Client: The surface in question is a patch of strands and loops on Staphostatin B, covered by an antibody Fv.

The target reads: MYQLHFIHINDDALTLTKSKQDTIHLFIGNWINPSAQKSISIRTGVDTNHNQYQILQIDTEHQRIKLTSEEDPQLMYILDYEDTNHIFIQTSVKNSYGTSRPIRYEKF

The starting Fv reads: VH: EVQLQQSGAELARPGASVKLSCKASGYTFTFYNIQWVKQRPGQGLEWIGAIFPRDGETRYIQNFKGKATLTADKSSSTAYMQLSSLASEDSAVYYCARELFTPDGSITDYWGQGTSVTVSS VL: DIVMTQSPASLSMAIGEKVTIRCITSTDVGNDVNWYQQKPGEPPKLLISETTKLQPGVPSRFSSSGYGTDFVFTIENMLSEDVADYYCLQNLYYPYTFGGGTKLEIK

Folding the sequences together gives this model.
Amino acid sequence: MYQLHFIHINDDALTLTKSKQDTIHLFIGNWINPSAQKSISIRTGVDTNHNQYQILQIDTEHQRIKLTSEEDPQLMYILDYEDTNHIFIQTSVKNSYGTSRPIRYEKF
Amino acid sequence: EVQLQQSGAELARPGASVKLSCKASGYTFTFYNIQWVKQRPGQGLEWIGAIFPRDGETRYIQNFKGKATLTADKSSSTAYMQLSSLASEDSAVYYCARELFTPDGSITDYWGQGTSVTVSS
Amino acid sequence: DIVMTQSPASLSMAIGEKVTIRCITSTDVGNDVNWYQQKPGEPPKLLISETTKLQPGVPSRFSSSGYGTDFVFTIENMLSEDVADYYCLQNLYYPYTFGGGTKLEIK
Repeated sequence: MYQLHFIHINDDALTLTKSKQDTIHLFIGNWINPSAQKSISIRTGVDTNHNQYQILQIDTEHQRIKLTSEEDPQLMYILDYEDTNHIFIQTSVKNSYGTSRPIRYEKF
Repeated sequence: EVQLQQSGAELARPGASVKLSCKASGYTFTFYNIQWVKQRPGQGLEWIGAIFPRDGETRYIQNFKGKATLTADKSSSTAYMQLSSLASEDSAVYYCARELFTPDGSITDYWGQGTSVTVSS
Repeated sequence: DIVMTQSPASLSMAIGEKVTIRCITSTDVGNDVNWYQQKPGEPPKLLISETTKLQPGVPSRFSSSGYGTDFVFTIENMLSEDVADYYCLQNLYYPYTFGGGTKLEIK
């Protein structure tokens, strides 16, 4: 059984340029890593549950977004766009490590 | 065929700097990490850091922050490691290695031949 | 940083005997442990990735198992060509870290 995670990106707080909005939209969707039996749903909007993330950085040149959990600022995602069907996700873990290596997810 | 060709042996004095190179061929350079590994004579392997040539992002183990600087030149498909403020403990063989990200994980499938650095007073 | 505690540091085995090498990690790394062989004067060679995935060309007498924090590497029926240094590596979290190594010799 796959672990399902939700990431709700808070994009309401800022006036974003079109290129930044386009960069965020590259990651919207449902993503799966079958080998790790994990799936992640990435959406925009406000969510009062535990899945709300703030944008730390949007890198339009490298098609990358850095996010931090509103509930736990040490929990971070780095999203890198590869193509329409693939992204890489790096995660932080509380209490001492750097991020994970980029882990490839495919569109589901 | 994939190759990582490293620069030749270095002899340096304490306090100097050296810049090691790792030239990649046979694959698309910007799609893979280059990792660097140190091995002192008769000692084990020590991971130094990695660079992703697409965007120049780097990661270092704490002991090498400030000691090693990793860079990459996309136009020549070459990764570099500069070692600064050399001391006797920096005398070692330094390897570069390519990291492949797969759906299942990460493998380091090709290694350079190693570059020997000798620091002597 | 994640500490990889590899044991034993050295091991002398007769040909045909079973070799067992263990790595203990300071935190859960899932199955993201690689095993490397290194012979004198050569770069390391990847034998096993993701704990159990034998690389092309590596004999089936090599195997490994584990998950989380406890990992075991095995050579069935040791041969003289297996004399080398062996290393585990975790590659889930940066910085990546190697175990201290095991020198394998013929008794």

Where do they meet?

Consultant: The light chain covers the target's Y97–P102 loop, while the heavy chain reaches from there across F88 to H62, R64 and S35. H: and L: mark the binder's heavy and light chains, each numbered sequentially, and target residues have no prefix. Every structure and outcome here is computed, with nothing measured.

Client: What does the opening round, L:D32→K with L:Y96→H, do?

Consultant: It ranks lower than the start, which stays. L:D32 forms a salt bridge with R101 and L:Y96 lies against it, but the variant has no reliable pose. Lysine may repel that arginine, though neither change is tested alone.

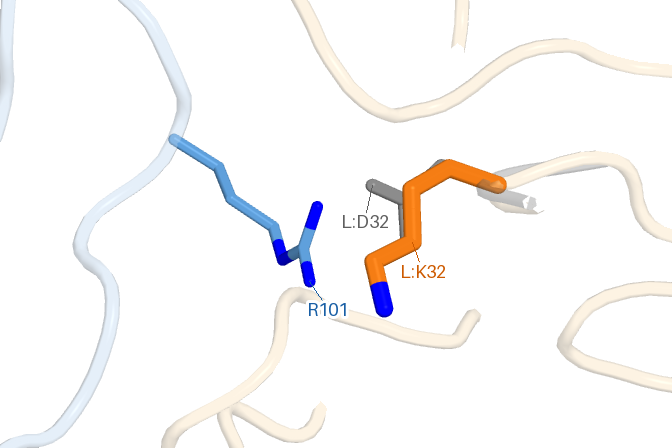
L:D32→K beside R101, overlaid on the earlier pose, with old side chains gray, new ones orange and target residues blue. Throughout, dashed lines are the polar contacts of just the one model drawn; the text goes by what most predictions agree on, which may be fewer bonds.

Client: And L:L92→W?

Consultant: Predicted binding is far weaker. In CDR-L3, the backbone of L:L92 hydrogen-bonds to that of R101. With tryptophan the complex becomes uncertain, perhaps because the large ring crowds this close approach.

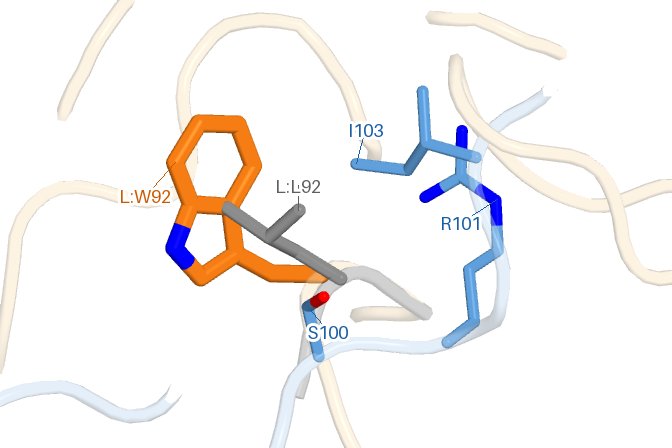
L:L92→W overlaid on the earlier pose, near S100, R101 and I103.

Client: What about H:F31→K in CDR-H1?

Consultant: It ranks higher and becomes the best design so far. Neither side chain touches the target consistently. Elsewhere, L:Y96 loosens against R101 and H:R54 nears the like-charged R64, so the contacts leave the gain unexplained.

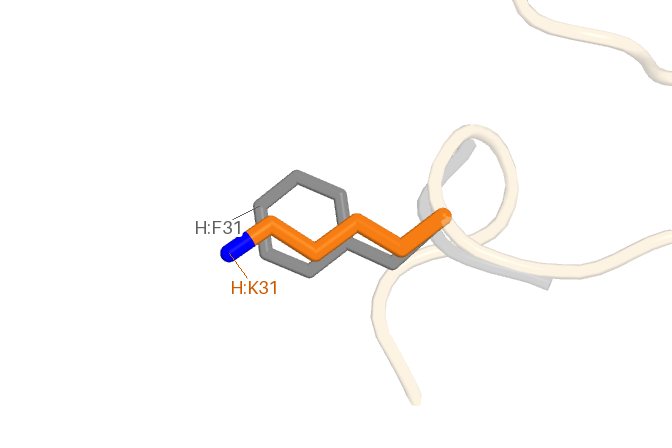
H:F31→K, with no target residue near enough to draw.

Client: Next, L:Y94→R and L:Y96→L?

Consultant: The pair is far inferior by the score, with no dependable pose. L:Y94 ordinarily makes backbone hydrogen bonds with G98 and T99 and rests on S100 and R101, which L:Y96 only grazes. Trading rings for a positive charge and a leucine plausibly unsettles that fit.

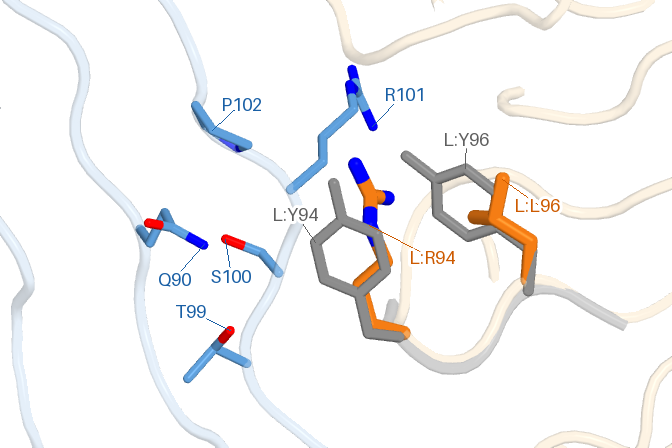
L:Y94→R and L:Y96→L overlaid on the earlier pose, around T99–P102.

Client: How about H:F101→W, L:L92→W and L:P95→I?

Consultant: They rank far lower, and the placement is uncertain. H:F101 in CDR-H3 normally sits against R101 and P102, while L:P95 has no lasting contact. L:L92→W is damaging by itself, so the other changes cannot be judged.

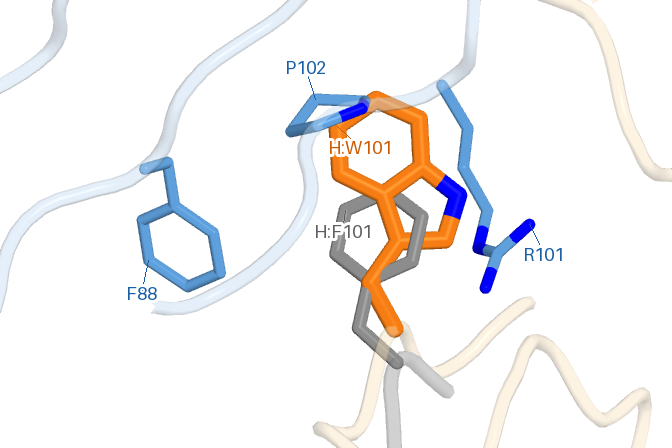
H:F101→W overlaid on the earlier pose, by F88, R101 and P102.

Client: And L:Y93→V, L:P95→T and L:Y96→F?

Consultant: Predicted binding weakens greatly, and no trustworthy pose emerges. The changes remove the ring that L:Y93 lays on S100, a proline and the hydroxyl of L:Y96. Together they may reshape CDR-L3.

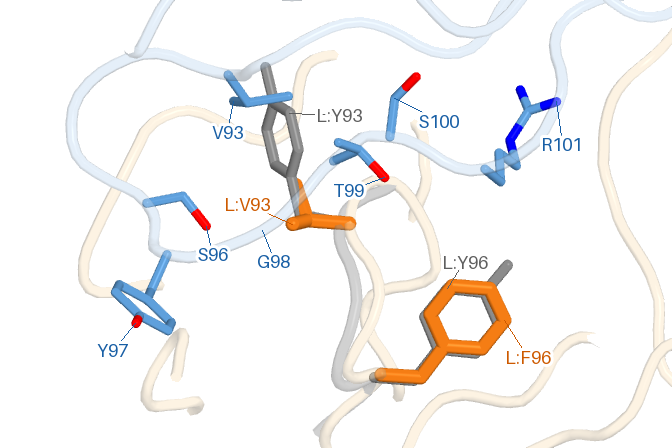
L:Y93→V and L:Y96→F near V93 and S96–R101.

Client: What comes of H:F29→S with H:T30→R?

Consultant: This design is superior by the score and carries forward. Neither old residue has a stable contact, nor does the serine, and H:R30 lands near the like-charged R104. H:D104 also loses its hydrogen bond to S35. However, H:K31 now bridges to D80 and leans on F88, despite nearby R64, so a repositioned CDR-H1 may be the benefit.

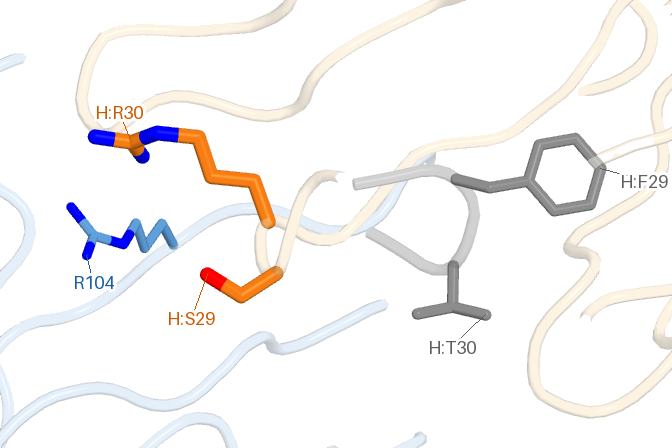
H:T30→R and H:F29→S near R104, with the old binder overlaid on the new pose.

Client: Suppose we then apply H:K31→F?

Consultant: The rank is about level, so lysine stays. Phenylalanine gives up the D80 salt bridge but lies against D80, E82 and F88. Apparently either charge pairing or ring packing serves here.

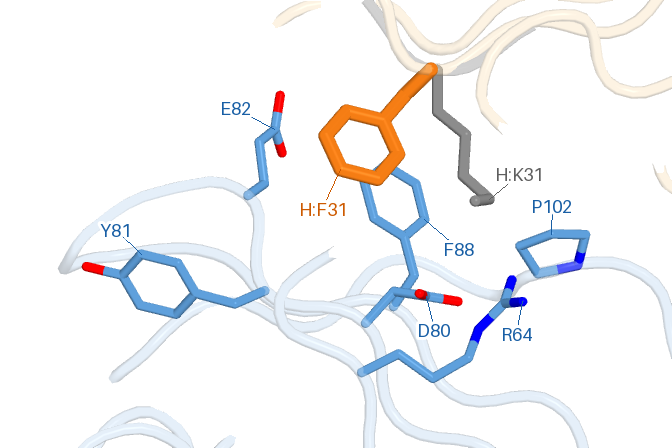
H:K31→F among R64, D80, E82, F88 and P102.

Client: What of H:R30→Q, L:L92→W and L:Y96→E?

Consultant: That design ranks far lower and has no reliable pose. Glutamine removes a positive charge near R104, and glutamate could in principle pair with R101. But the tryptophan at L:92 may mask any benefit.

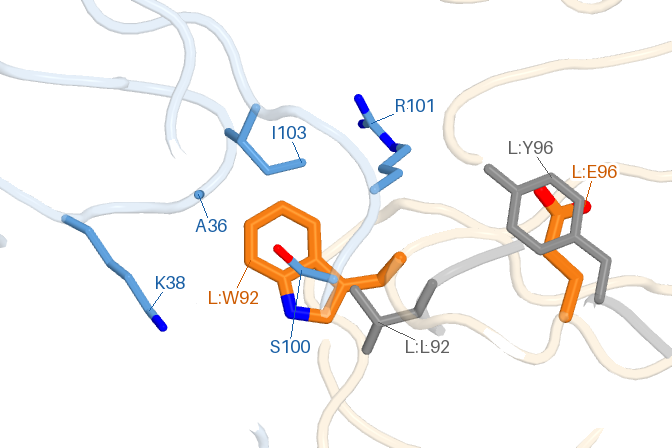
L:L92→W and L:Y96→E near S100, R101 and I103.

Client: And H:R59→Y, H:G105→R and L:Y93→W?

Consultant: Predicted binding is stronger, making this the best design so far. In CDR-H2, H:R59 only brushes I78, Q90 and T99, whereas tyrosine hydrogen-bonds to Q90 and rests on T99. L:W93 spreads over T91 and Y97–S100, where tyrosine meets V93 and S100. H:105 makes no regular contact either way. This round alone cannot assign the credit.

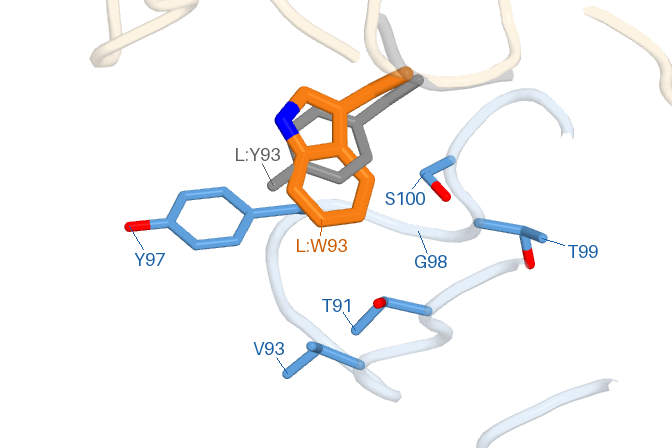
L:Y93→W against T91, V93 and Y97–S100.

Client: How do H:R54→N and H:P103→D fare?

Consultant: They rank about the same and are not kept. Asparagine loses the arginine's D80 salt bridge and its hydrogen bond to the H62 backbone. Aspartate keeps proline's contact with R104 and adds a salt bridge, so the effects may cancel.

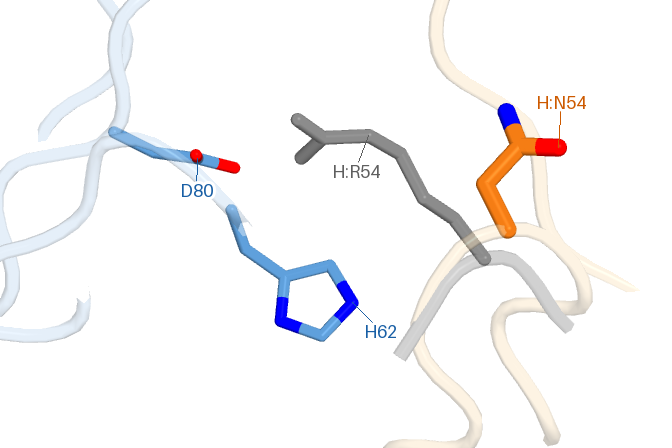
H:R54→N beside H62 and D80.

Client: Then L:D32→P with L:Y94→G?

Consultant: The result is far inferior by the score, and its pose is doubtful. Proline cannot make the R101 salt bridge, and glycine lacks the ring that covers S100–P102. Either loss could be responsible.

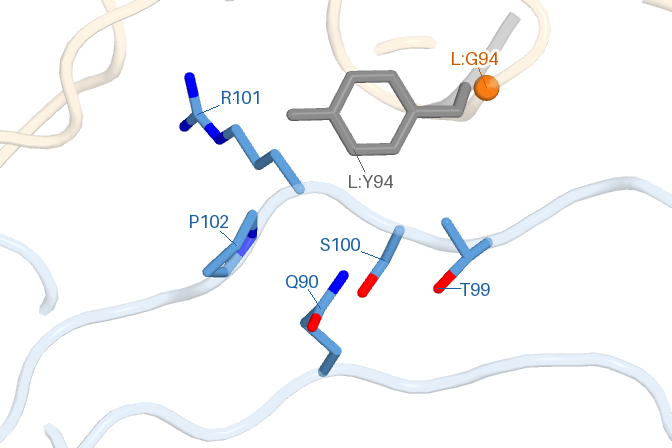
L:Y94→G near Q90 and T99–P102.

Client: What does H:D55→K do?

Consultant: Predicted binding is essentially unchanged, and aspartate stays. It pairs with R64 but sits near the like-charged D80. Lysine pairs with D80 instead and hydrogen-bonds to the H62 backbone. This patch seems to offer either charge a partner.

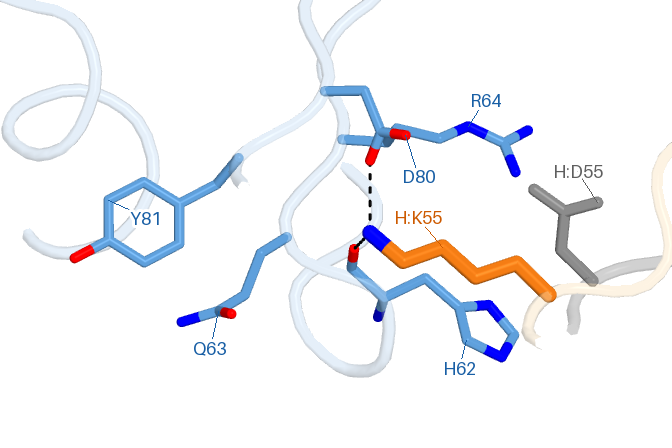
H:D55→K among H62, R64 and D80.

Client: And H:R54→Y, L:L92→D and L:Y96→E?

Consultant: They rank far lower. H:Y54 still touches H62 but loses the hydrogen bond to it and the D80 salt bridge. L:D92 keeps its backbone bond to R101, while L:E96 loses the tyrosine's contact there. L:E50 gains a salt bridge to R101 as H:S106 loses a hydrogen bond to it. Extra acid apparently cannot offset these losses.

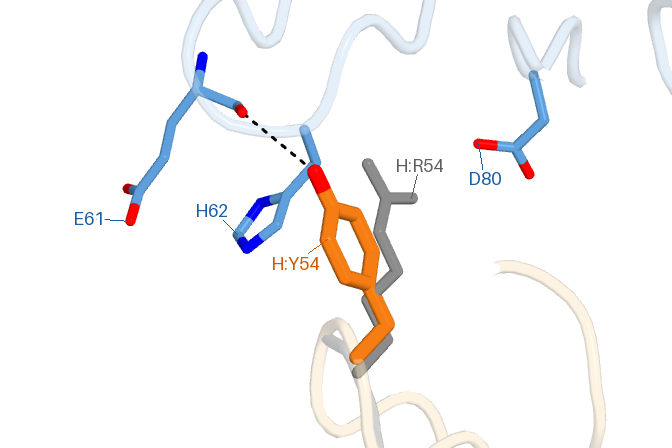
H:R54→Y near E61, H62 and D80.

Client: What about L:Y94→S and L:Y96→L?

Consultant: Predicted binding is much weaker, with no convincing pose. Both tyrosines lie against R101, and smaller, nonaromatic side chains probably leave it poorly enclosed.

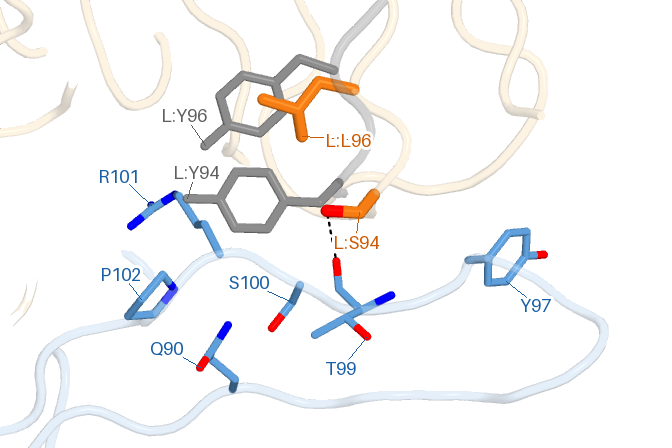
L:Y94→S and L:Y96→L around Q90, Y97 and T99–P102.

Client: And H:R105→G with L:W93→Y?

Consultant: The score hardly distinguishes it from the best design so far, which stands. H:105 still has no regular contact, and tyrosine covers less of the loop, just Y97 and S100. Since these reversions leave H:Y59 in place, that residue probably accounts for the earlier gain.

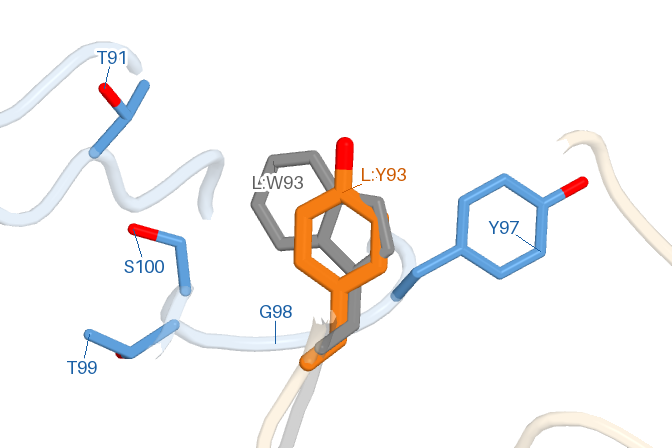
L:W93→Y beside T91 and Y97–S100.

Client: How does H:R54→K compare?

Consultant: It ranks about equally and is not adopted. Lysine preserves the D80 salt bridge and still has a hydrogen bond with H62, suggesting that either long, positive side chain fits.

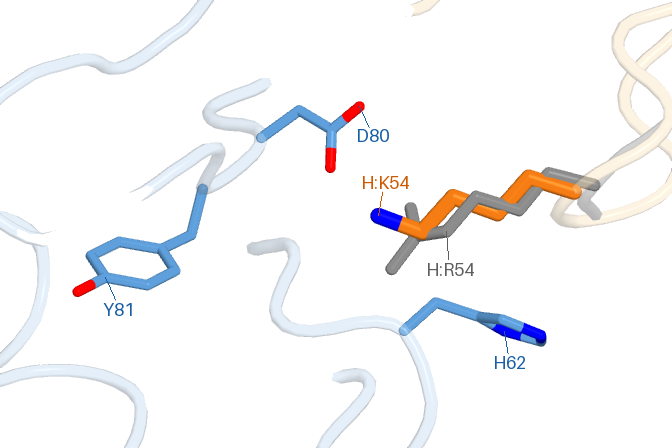
H:R54→K near H62, D80 and Y81.

Client: Which design is best overall?

Consultant: The one carrying H:F29→S, H:T30→R, H:F31→K, H:R59→Y, H:G105→R and L:Y93→W. It ranks far higher than the start, with a confidently predicted interface.

Its sequence is: VH: EVQLQQSGAELARPGASVKLSCKASGYTSRKYNIQWVKQRPGQGLEWIGAIFPRDGETYYIQNFKGKATLTADKSSSTAYMQLSSLASEDSAVYYCARELFTPDRSITDYWGQGTSVTVSS VL: DIVMTQSPASLSMAIGEKVTIRCITSTDVGNDVNWYQQKPGEPPKLLISETTKLQPGVPSRFSSSGYGTDFVFTIENMLSEDVADYYCLQNLWYPYTFGGGTKLEIK

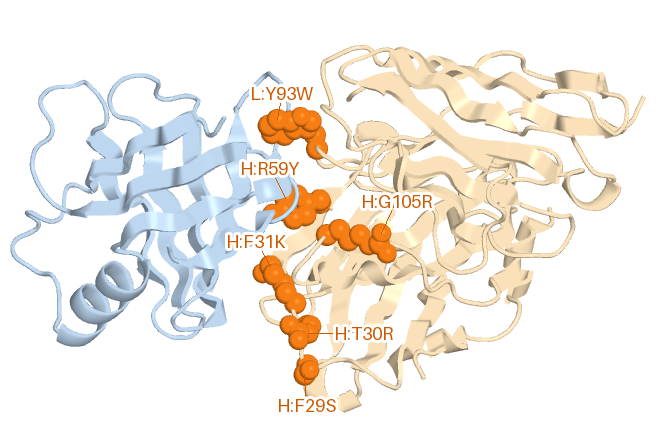
The final complex, with the target pale blue, the binder pale orange and side chains that differ from the start as orange spheres.

Client: So what does this target want?

Consultant: The predictions favor enclosing R101 and its loop: an acid at L:32, backbone hydrogen bonds from L:N91, L:L92 and L:Y94, and aromatic rings at L:94, L:96 and H:101. Most of that evidence comes from contacts and combined changes, so individual contributions remain uncertain. L:93 accepts tyrosine or tryptophan, and H:59 favors tyrosine reaching Q90 and T99.

The patch around R64 and D80 looks more tolerant, taking arginine or lysine at H:54, aspartate or lysine at H:55, and lysine or phenylalanine at H:31 once CDR-H1 makes contact. The predictions argue against tryptophan at L:92, and against combinations that remove the acid at L:32 or replace the tyrosines at L:94 and L:96.